# Side-chain choices in a minibinder against UPF0102 protein FHS79_001107

The target, UPF0102 protein FHS79_001107 from Alphaproteobacteria: MPGRRQRAERRGRWAEAAAALYLQAKGYRILARRVRTRVGEVDIVARHGDTLVFVEVKLRSTLDSGHQALHPAARQRIDAAARVLTPRYLGACTTTRIDAVLIRPWGWPQHLIAAWRETGRWT

The starting 69-residue minibinder: MSEKELKKLIKEHKEFIADQKDLIKEIEEIKAEGEPGEEQAQIAAFLKKQYKILEANEKTLAILEEMAQ

In silico complex, binder last:
């Protein structure tokens, strides 16, 4: 029988793939997934129109109301990774953005556009 | 719309659908690895909606391809 670690891994893979498909259904082009950098791994790199989007996928639980995805330390890590990856993926895009997708086991995904900005936009 | 612009749109739509099918296949594989239960039912419900979206996208592609004839 699969153990707790194996179930958690399968659930994590589901969450990431479901997030990618959800974004694609909203008109995003998935450029890459699970991209490693020296400052960490970015879950999804996508394009939407002229915007290069770096996406963090978070699996929500009842113990985590989802606000942990907006923690300032996570912002710094994602900003650093986005900076490293932008030259590689920018192509014809003119702007960049950092989003989050919160995946709930029993609910619909929640997409937080520009998740680490007060107004929801890059400046 | 120019013939060049239409051909580019068709190519982009085909790539979009191919990526969509690959993701659906990945989720189907993840579903198959698990045991029957609540999680499997939730994955199945998510996939059912994705197959409807895929069908709509394929119909749109067919229309675009007819326009290019």
């Amino acid at each position: 029988m699969p153990g707790r670690r194996q179930r958690a891994e399968r659930r994590g893979r589901w969450a990431e793939a479901a997030a990618a498909l959800y974004l694609q259904a909203k008109g995003y082009r998935i450029l890459a997934r699970r991209v490693r950098t020296r400052v960490g791994e970015v879950d999804i790199v996508a394009r939407h129109g002229d915007t290069l989007v770096f996406v963090e996928v978070k699996l929500r639980s009842t113990l985590d109301s989802g606000h942990q995805a907006l923690h300032p330390a996570a912002r710094q890590r994602i900003d650093a990774a986005a900076r490293v990856l932008t030259p590689r993926y920018l192509g014809a895009c003119t702007t960049t953005r950092i989003d989050a997708v919160l995946i709930r086991p029993w609910g619909w995904p929640q997409h937080l556009i520009a998740a680490w900005r007060e107004t929801g936009r890059w400046t | 719309m120019s013939e060049k612009e239409l051909k580019k749109l068709i190519k982009e739509h085909k790539e979009f659908i191919a990526d969509q099918k690959d993701l659906i296949k990945e989720i189907e594989e993840i579903k198959a690895e698990g045991e029957p239960g609540e999680e499997q039912a939730q994955i199945a419900a998510f996939l059912k909606k994705q197959y409807k979206i895929l069908e709509a996208n394929e119909k749109t592609l067919a229309i675009l391809e007819e326009m290019a004839q």

The site follows a target helix from a basic end (R7, R10, R13) through a nonpolar stretch (W14, A17, A18, L21) to Q24, with R33 and a loop carrying W106 and W108 alongside. The binder faces it with two helices.

All structures and outcomes here are computed rather than measured, with each effect judged by comparing predicted interfaces. Each design is made from, and compared with, the best so far, called the current lead.

## E38L

Q: Binder E38, in helix 2, rests against target W106. Is predicted binding lower or higher after E38L?

A: Far lower. The binder can no longer be placed reliably on the target. Glutamate may suit the start of this helix better than leucine, but there are no dependable contacts to show why.

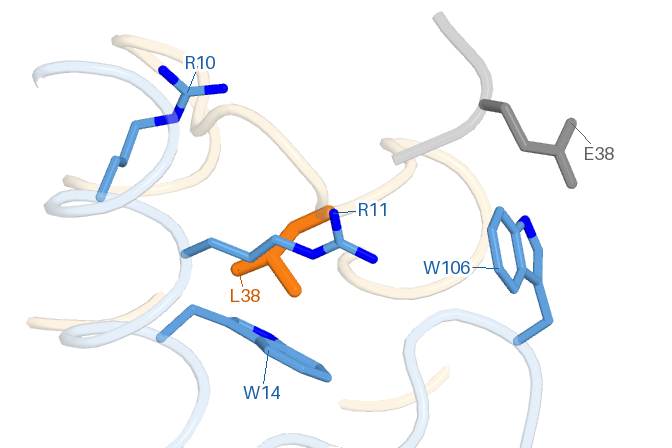
E38L laid onto the earlier design's pose, with the old side chain gray, the new one orange, and target R10, R11, W14 and W106 blue. Each close-up shows one of several predicted models, with close polar atoms joined by dashes; the discussion ignores those that don't recur across predictions.

## L9K

Q: Binder L9, in helix 1, makes no consistent contact with the target. True or false: L9K changes predicted binding very little.

A: False; predicted binding improves, and this design becomes the current lead. K9 has no regular target partner either, so contacts do not explain the gain. Lysine may simply suit a solvent-facing position.

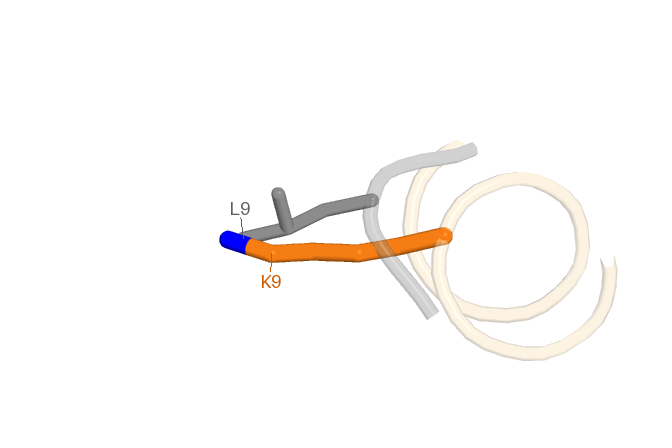
L9K, with no target residue near enough to draw.

## K31W

Q: Binder K31, in helix 1, only grazes target R10. How does modelled binding shift, if at all, with K31W?

A: It doesn't shift appreciably, so K31 stays. Tryptophan also just brushes R10, and despite some reshuffled contacts elsewhere, the position seems too peripheral to use a large ring.

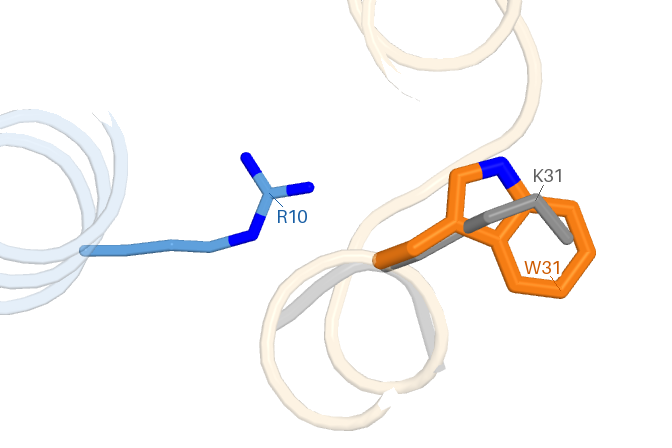
K31W beside target R10.

## F16E

Q: Binder F16, in helix 1, lies against target Q24. Is the F16E design predicted to bind more strongly than the current lead?

A: No, the two are about equivalent, and F16 stays. E16 hydrogen-bonds to Q24 through its backbone, suggesting that the aromatic ring is dispensable here.

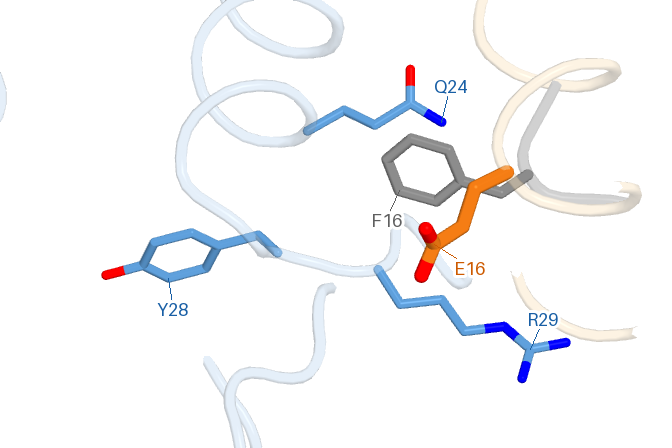
F16E with target Q24, Y28 and R29.

## E33T

Q: Binder E33, late in helix 1, forms a salt bridge with target R13. Is computed binding lower or higher after E33T?

A: Lower. T33 hydrogen-bonds to target R10 instead, and binder D19 loses its salt bridge to target R29. A short, neutral side chain is probably a poor substitute for a carboxylate among these arginines.

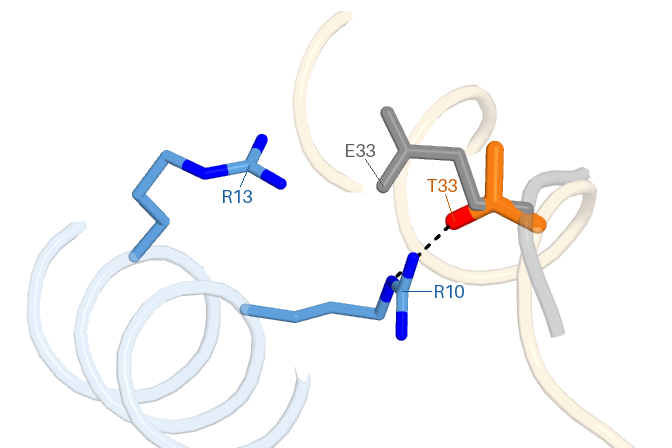
E33T with target R10 and R13.

## I30V

Q: Binder I30, in helix 1, nestles among target R10, R13 and W14, with a backbone hydrogen bond to R10. True or false: I30V changes predicted binding very little.

A: False; predicted binding deteriorates sharply. V30 keeps the same neighbors but loses the hydrogen bond. Valine is one carbon smaller and probably underfills the space between the tryptophan ring and the arginine stems.

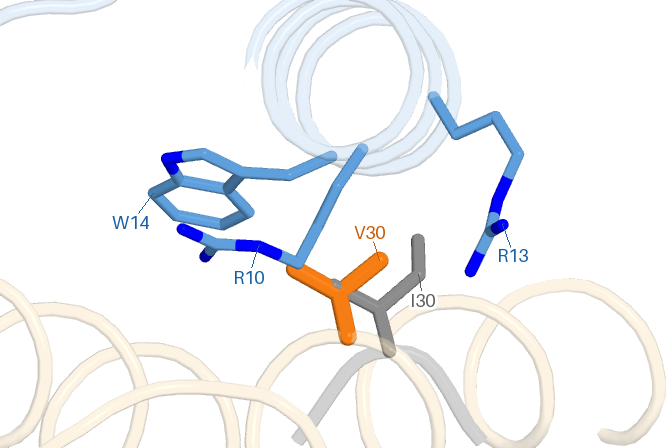
I30V among target R10, R13 and W14.

## L23A and I30W

Q: In helix 1, binder L23 touches target A20 and L21, while binder I30 meets target R10, R13 and W14. How does modelled binding shift, if at all, with L23A plus I30W?

A: It shifts steeply downward, and no trustworthy bound arrangement emerges. Alanine may leave a gap and tryptophan may crowd its neighbors, but their effects cannot be separated.

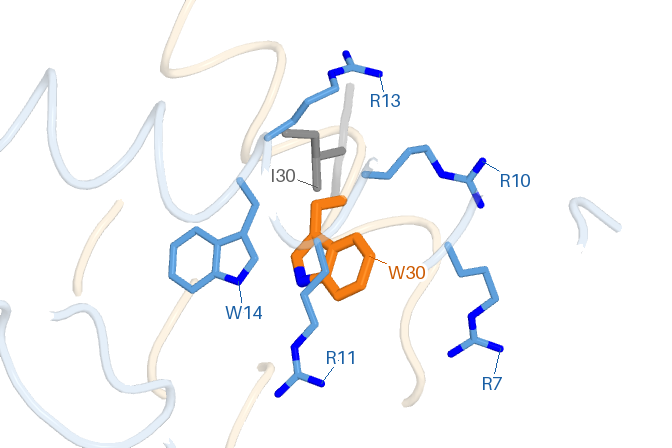
I30W with target R7, R10, R11, R13 and W14.

## I27V

Q: Binder I27, in helix 1, sits against target A17 and A18. Is the I27V design expected to bind more strongly than the current lead?

A: Yes, it is predicted to be stronger, and I27V joins L9K in the current lead. V27 contacts target W14, while binder Q42 loses a hydrogen bond to the backbone of target W106. Isoleucine also reaches W14 in some earlier designs that bring no gain, so the likelier benefit is that less bulk lets the helices settle together.

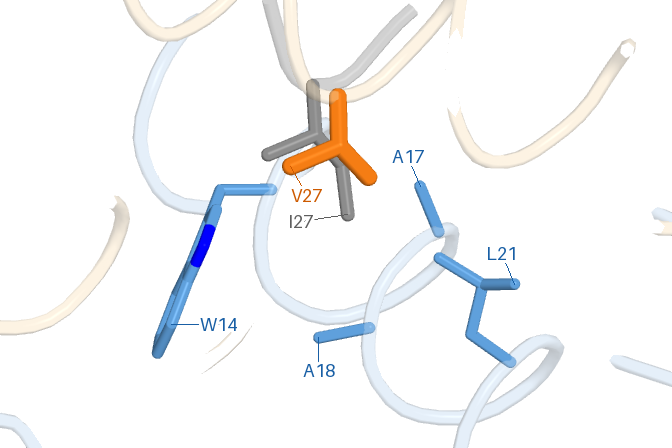
I27V with target W14, A17, A18 and L21.

## L23I

Q: Binder L23 leans on target A20 and L21. Is predicted binding lower or higher after L23I?

A: Neither; it is essentially the same, and L23 stays. I23 keeps both partners and adds target A17, while binder E26 loses A17 and binder F16 loses its backbone hydrogen bond to target Q24. These changes may cancel.

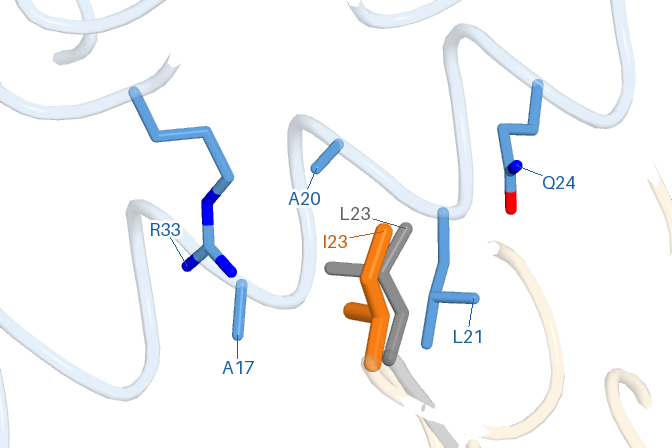
L23I with target A17, A20, L21, Q24 and R33.

## D19Y and Q20S

Q: In helix 1, binder D19 forms a salt bridge with target R29, and binder Q20 touches target Q24. True or false: D19Y plus Q20S changes computed binding very little.

A: True, and neither mutation is kept. Y19 lies against target Q24 and the target's own I30, while S20 hydrogen-bonds to Q24. Together they may offset the lost salt bridge.

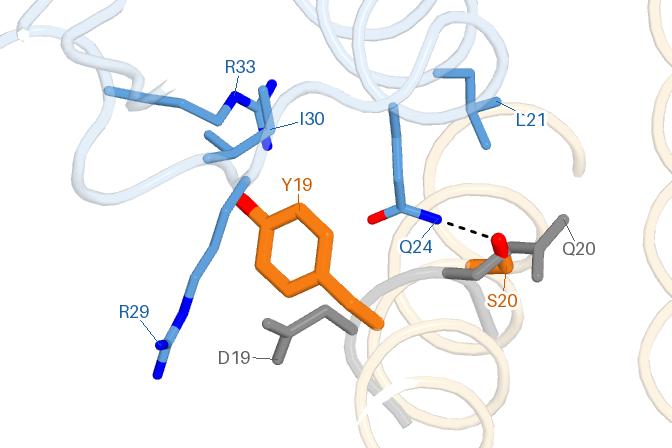
D19Y and Q20S with target L21, Q24, R29, I30 and R33.

## E26M

Q: Binder E26, in helix 1, touches target A17 and forms a salt bridge with target R33. How does predicted binding shift, if at all, with E26M?

A: It shifts far downward. The binder adopts a different pose, with M26 against target L59. Binder E15 loses its salt bridge to target R29, and binder F16 and Q20 lose contacts with target Q24. The charge pair with R33, which methionine cannot form, probably helps hold helix 1 in register.

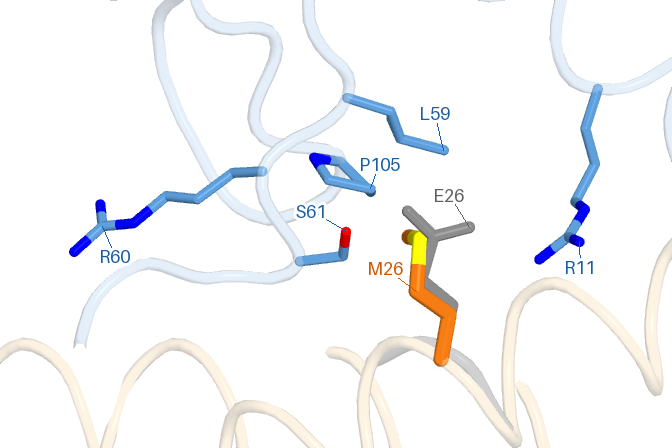
E26M, with the old binder laid onto the new pose, near target R11, L59, R60, S61 and P105.

## Q40W

Q: Binder Q40, in helix 2, hydrogen-bonds to target R10. Is the Q40W design predicted to be a stronger binder than the current lead?

A: No, it is equivalent, and Q40 stays. W40 finds no lasting partner on the target, which suggests that the hydrogen bond contributes little.

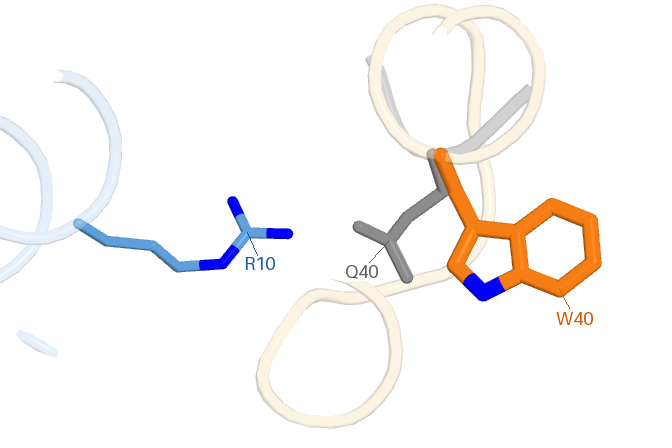
Q40W near target R10.

## D19T and Q50I

Q: Binder D19 pairs with target R29, and binder Q50, in helix 2, touches target L21. Is modelled binding lower or higher after D19T plus Q50I?

A: Higher, and both mutations enter the current lead. T19 meets target Q24, and I50 spans target L21 and W108. Binder F16 gains target G27, and binder Q20 and L23 add contacts with Q24, while salt bridges to target R29 and hydrogen bonds to target R10 disappear. Better nonpolar packing may outweigh those polar losses, though neither mutation can be credited alone.

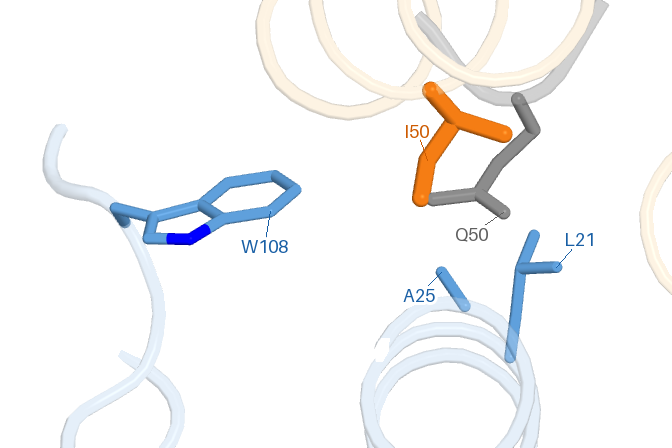
Q50I with target L21, A25 and W108.

## I30L and F46W

Q: Binder I30 contacts target R10, R13 and W14. Binder F46, in helix 2, is surrounded by target W14, A18, L21, Y22, W108 and P109. True or false: I30L plus F46W changes predicted binding very little.

A: False; predicted binding deteriorates greatly. L30 loses R10 and W46 loses W14, though their other partners remain. Both mutations preserve hydrophobic character, so shape is the likely problem, whether leucine's branching, tryptophan's bulk or both.

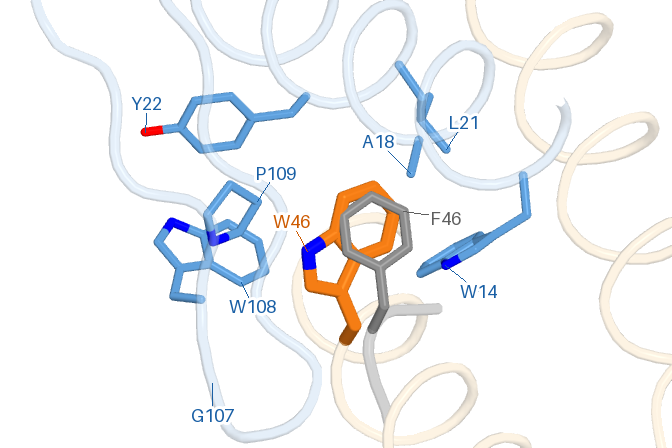
F46W with target W14, A18, L21, Y22, G107, W108 and P109.

## L23F

Q: Binder L23 now touches target A20, L21 and Q24. How does computed binding shift, if at all, with L23F?

A: It doesn't shift noticeably, so L23 stays. F23 additionally reaches target I30 and R33, and binder A45 meets target W106. The position appears to have room for larger hydrophobic groups without rewarding them.

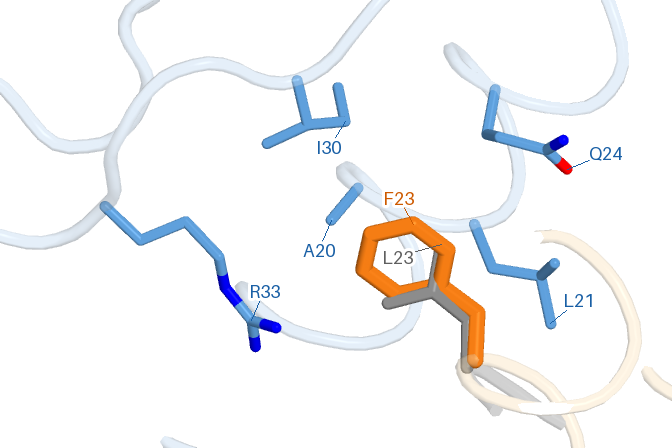
L23F with target A20, L21, Q24, I30 and R33.

## H13L

Q: Binder H13, in helix 1, has no persistent target partner. Is the H13L design expected to bind more strongly than the current lead?

A: No, about equally, and H13 stays. Leucine does not engage the target either, probably because the position lies outside the interface.

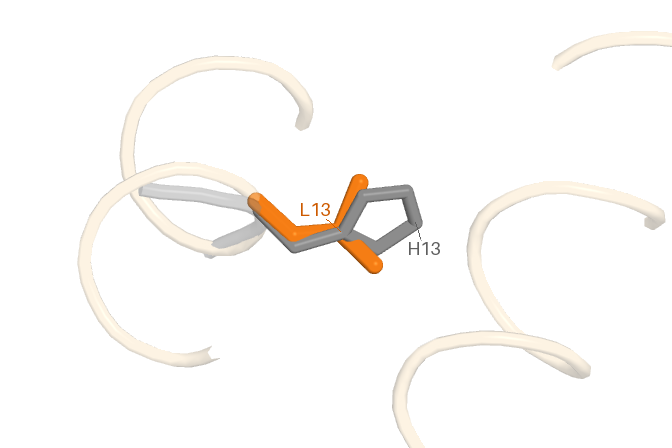
H13L, with no target residue within drawing range.

## E35D

Q: Binder E35, in the loop between the helices, lies along target R7 and forms a salt bridge with it. Is predicted binding lower or higher after E35D?

A: Neither; it is essentially unchanged, and E35 stays. The shorter D35 pairs with target R10 instead, apparently exchanging one salt bridge for a comparable one.

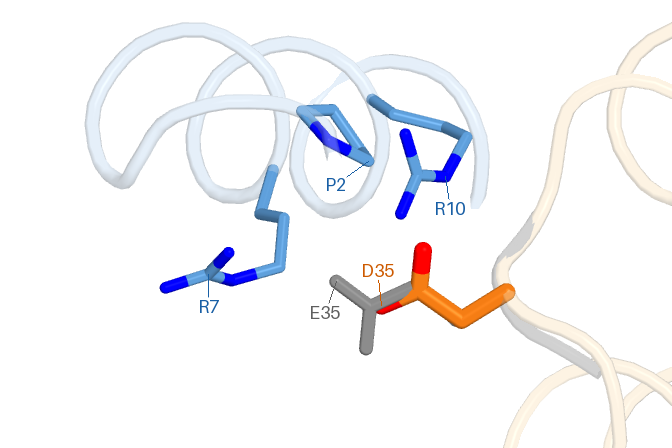
E35D with target P2, R7 and R10.

## The best design

The best design carries L9K, D19T, I27V and Q50I. It is predicted to bind far better than the start, and its interface is modelled with confidence.

Its sequence: MSEKELKKKIKEHKEFIATQKDLIKEVEEIKAEGEPGEEQAQIAAFLKKIYKILEANEKTLAILEEMAQ

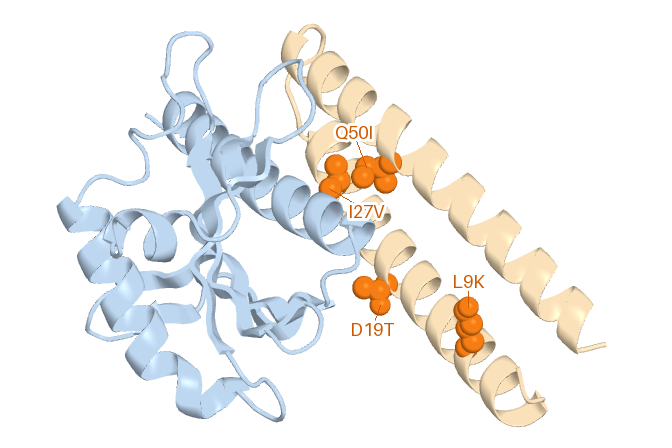
The final complex, with the target pale blue, the binder pale orange, and side chains that differ from the start as orange spheres.

## What this target wants from a binder

The predictions favor a closely fitted hydrophobic core. On the binder, that means valine at 27 against target W14 and A17, and isoleucine at 30 among target R10, R13 and W14. Binder F46 and I50 cover target L21 and W108, although their contributions, like that of binder T19, are tested only in paired mutations. Binder position 23 accepts leucine, isoleucine or phenylalanine.

Around the core, the predictions favor acidic side chains facing arginines: binder E26 with target R33, binder E33 with target R13, and either acid at binder 35. They also favor keeping binder E38 beside target W106 and placing lysine at binder 9, away from the interface.

The changes to avoid are removing the charge at binder 26, 33 or 38, shrinking binder I30, and reshaping it together with L23A or F46W. Extra hydrophobic bulk at binder 13, 31 or 40 brings no predicted benefit.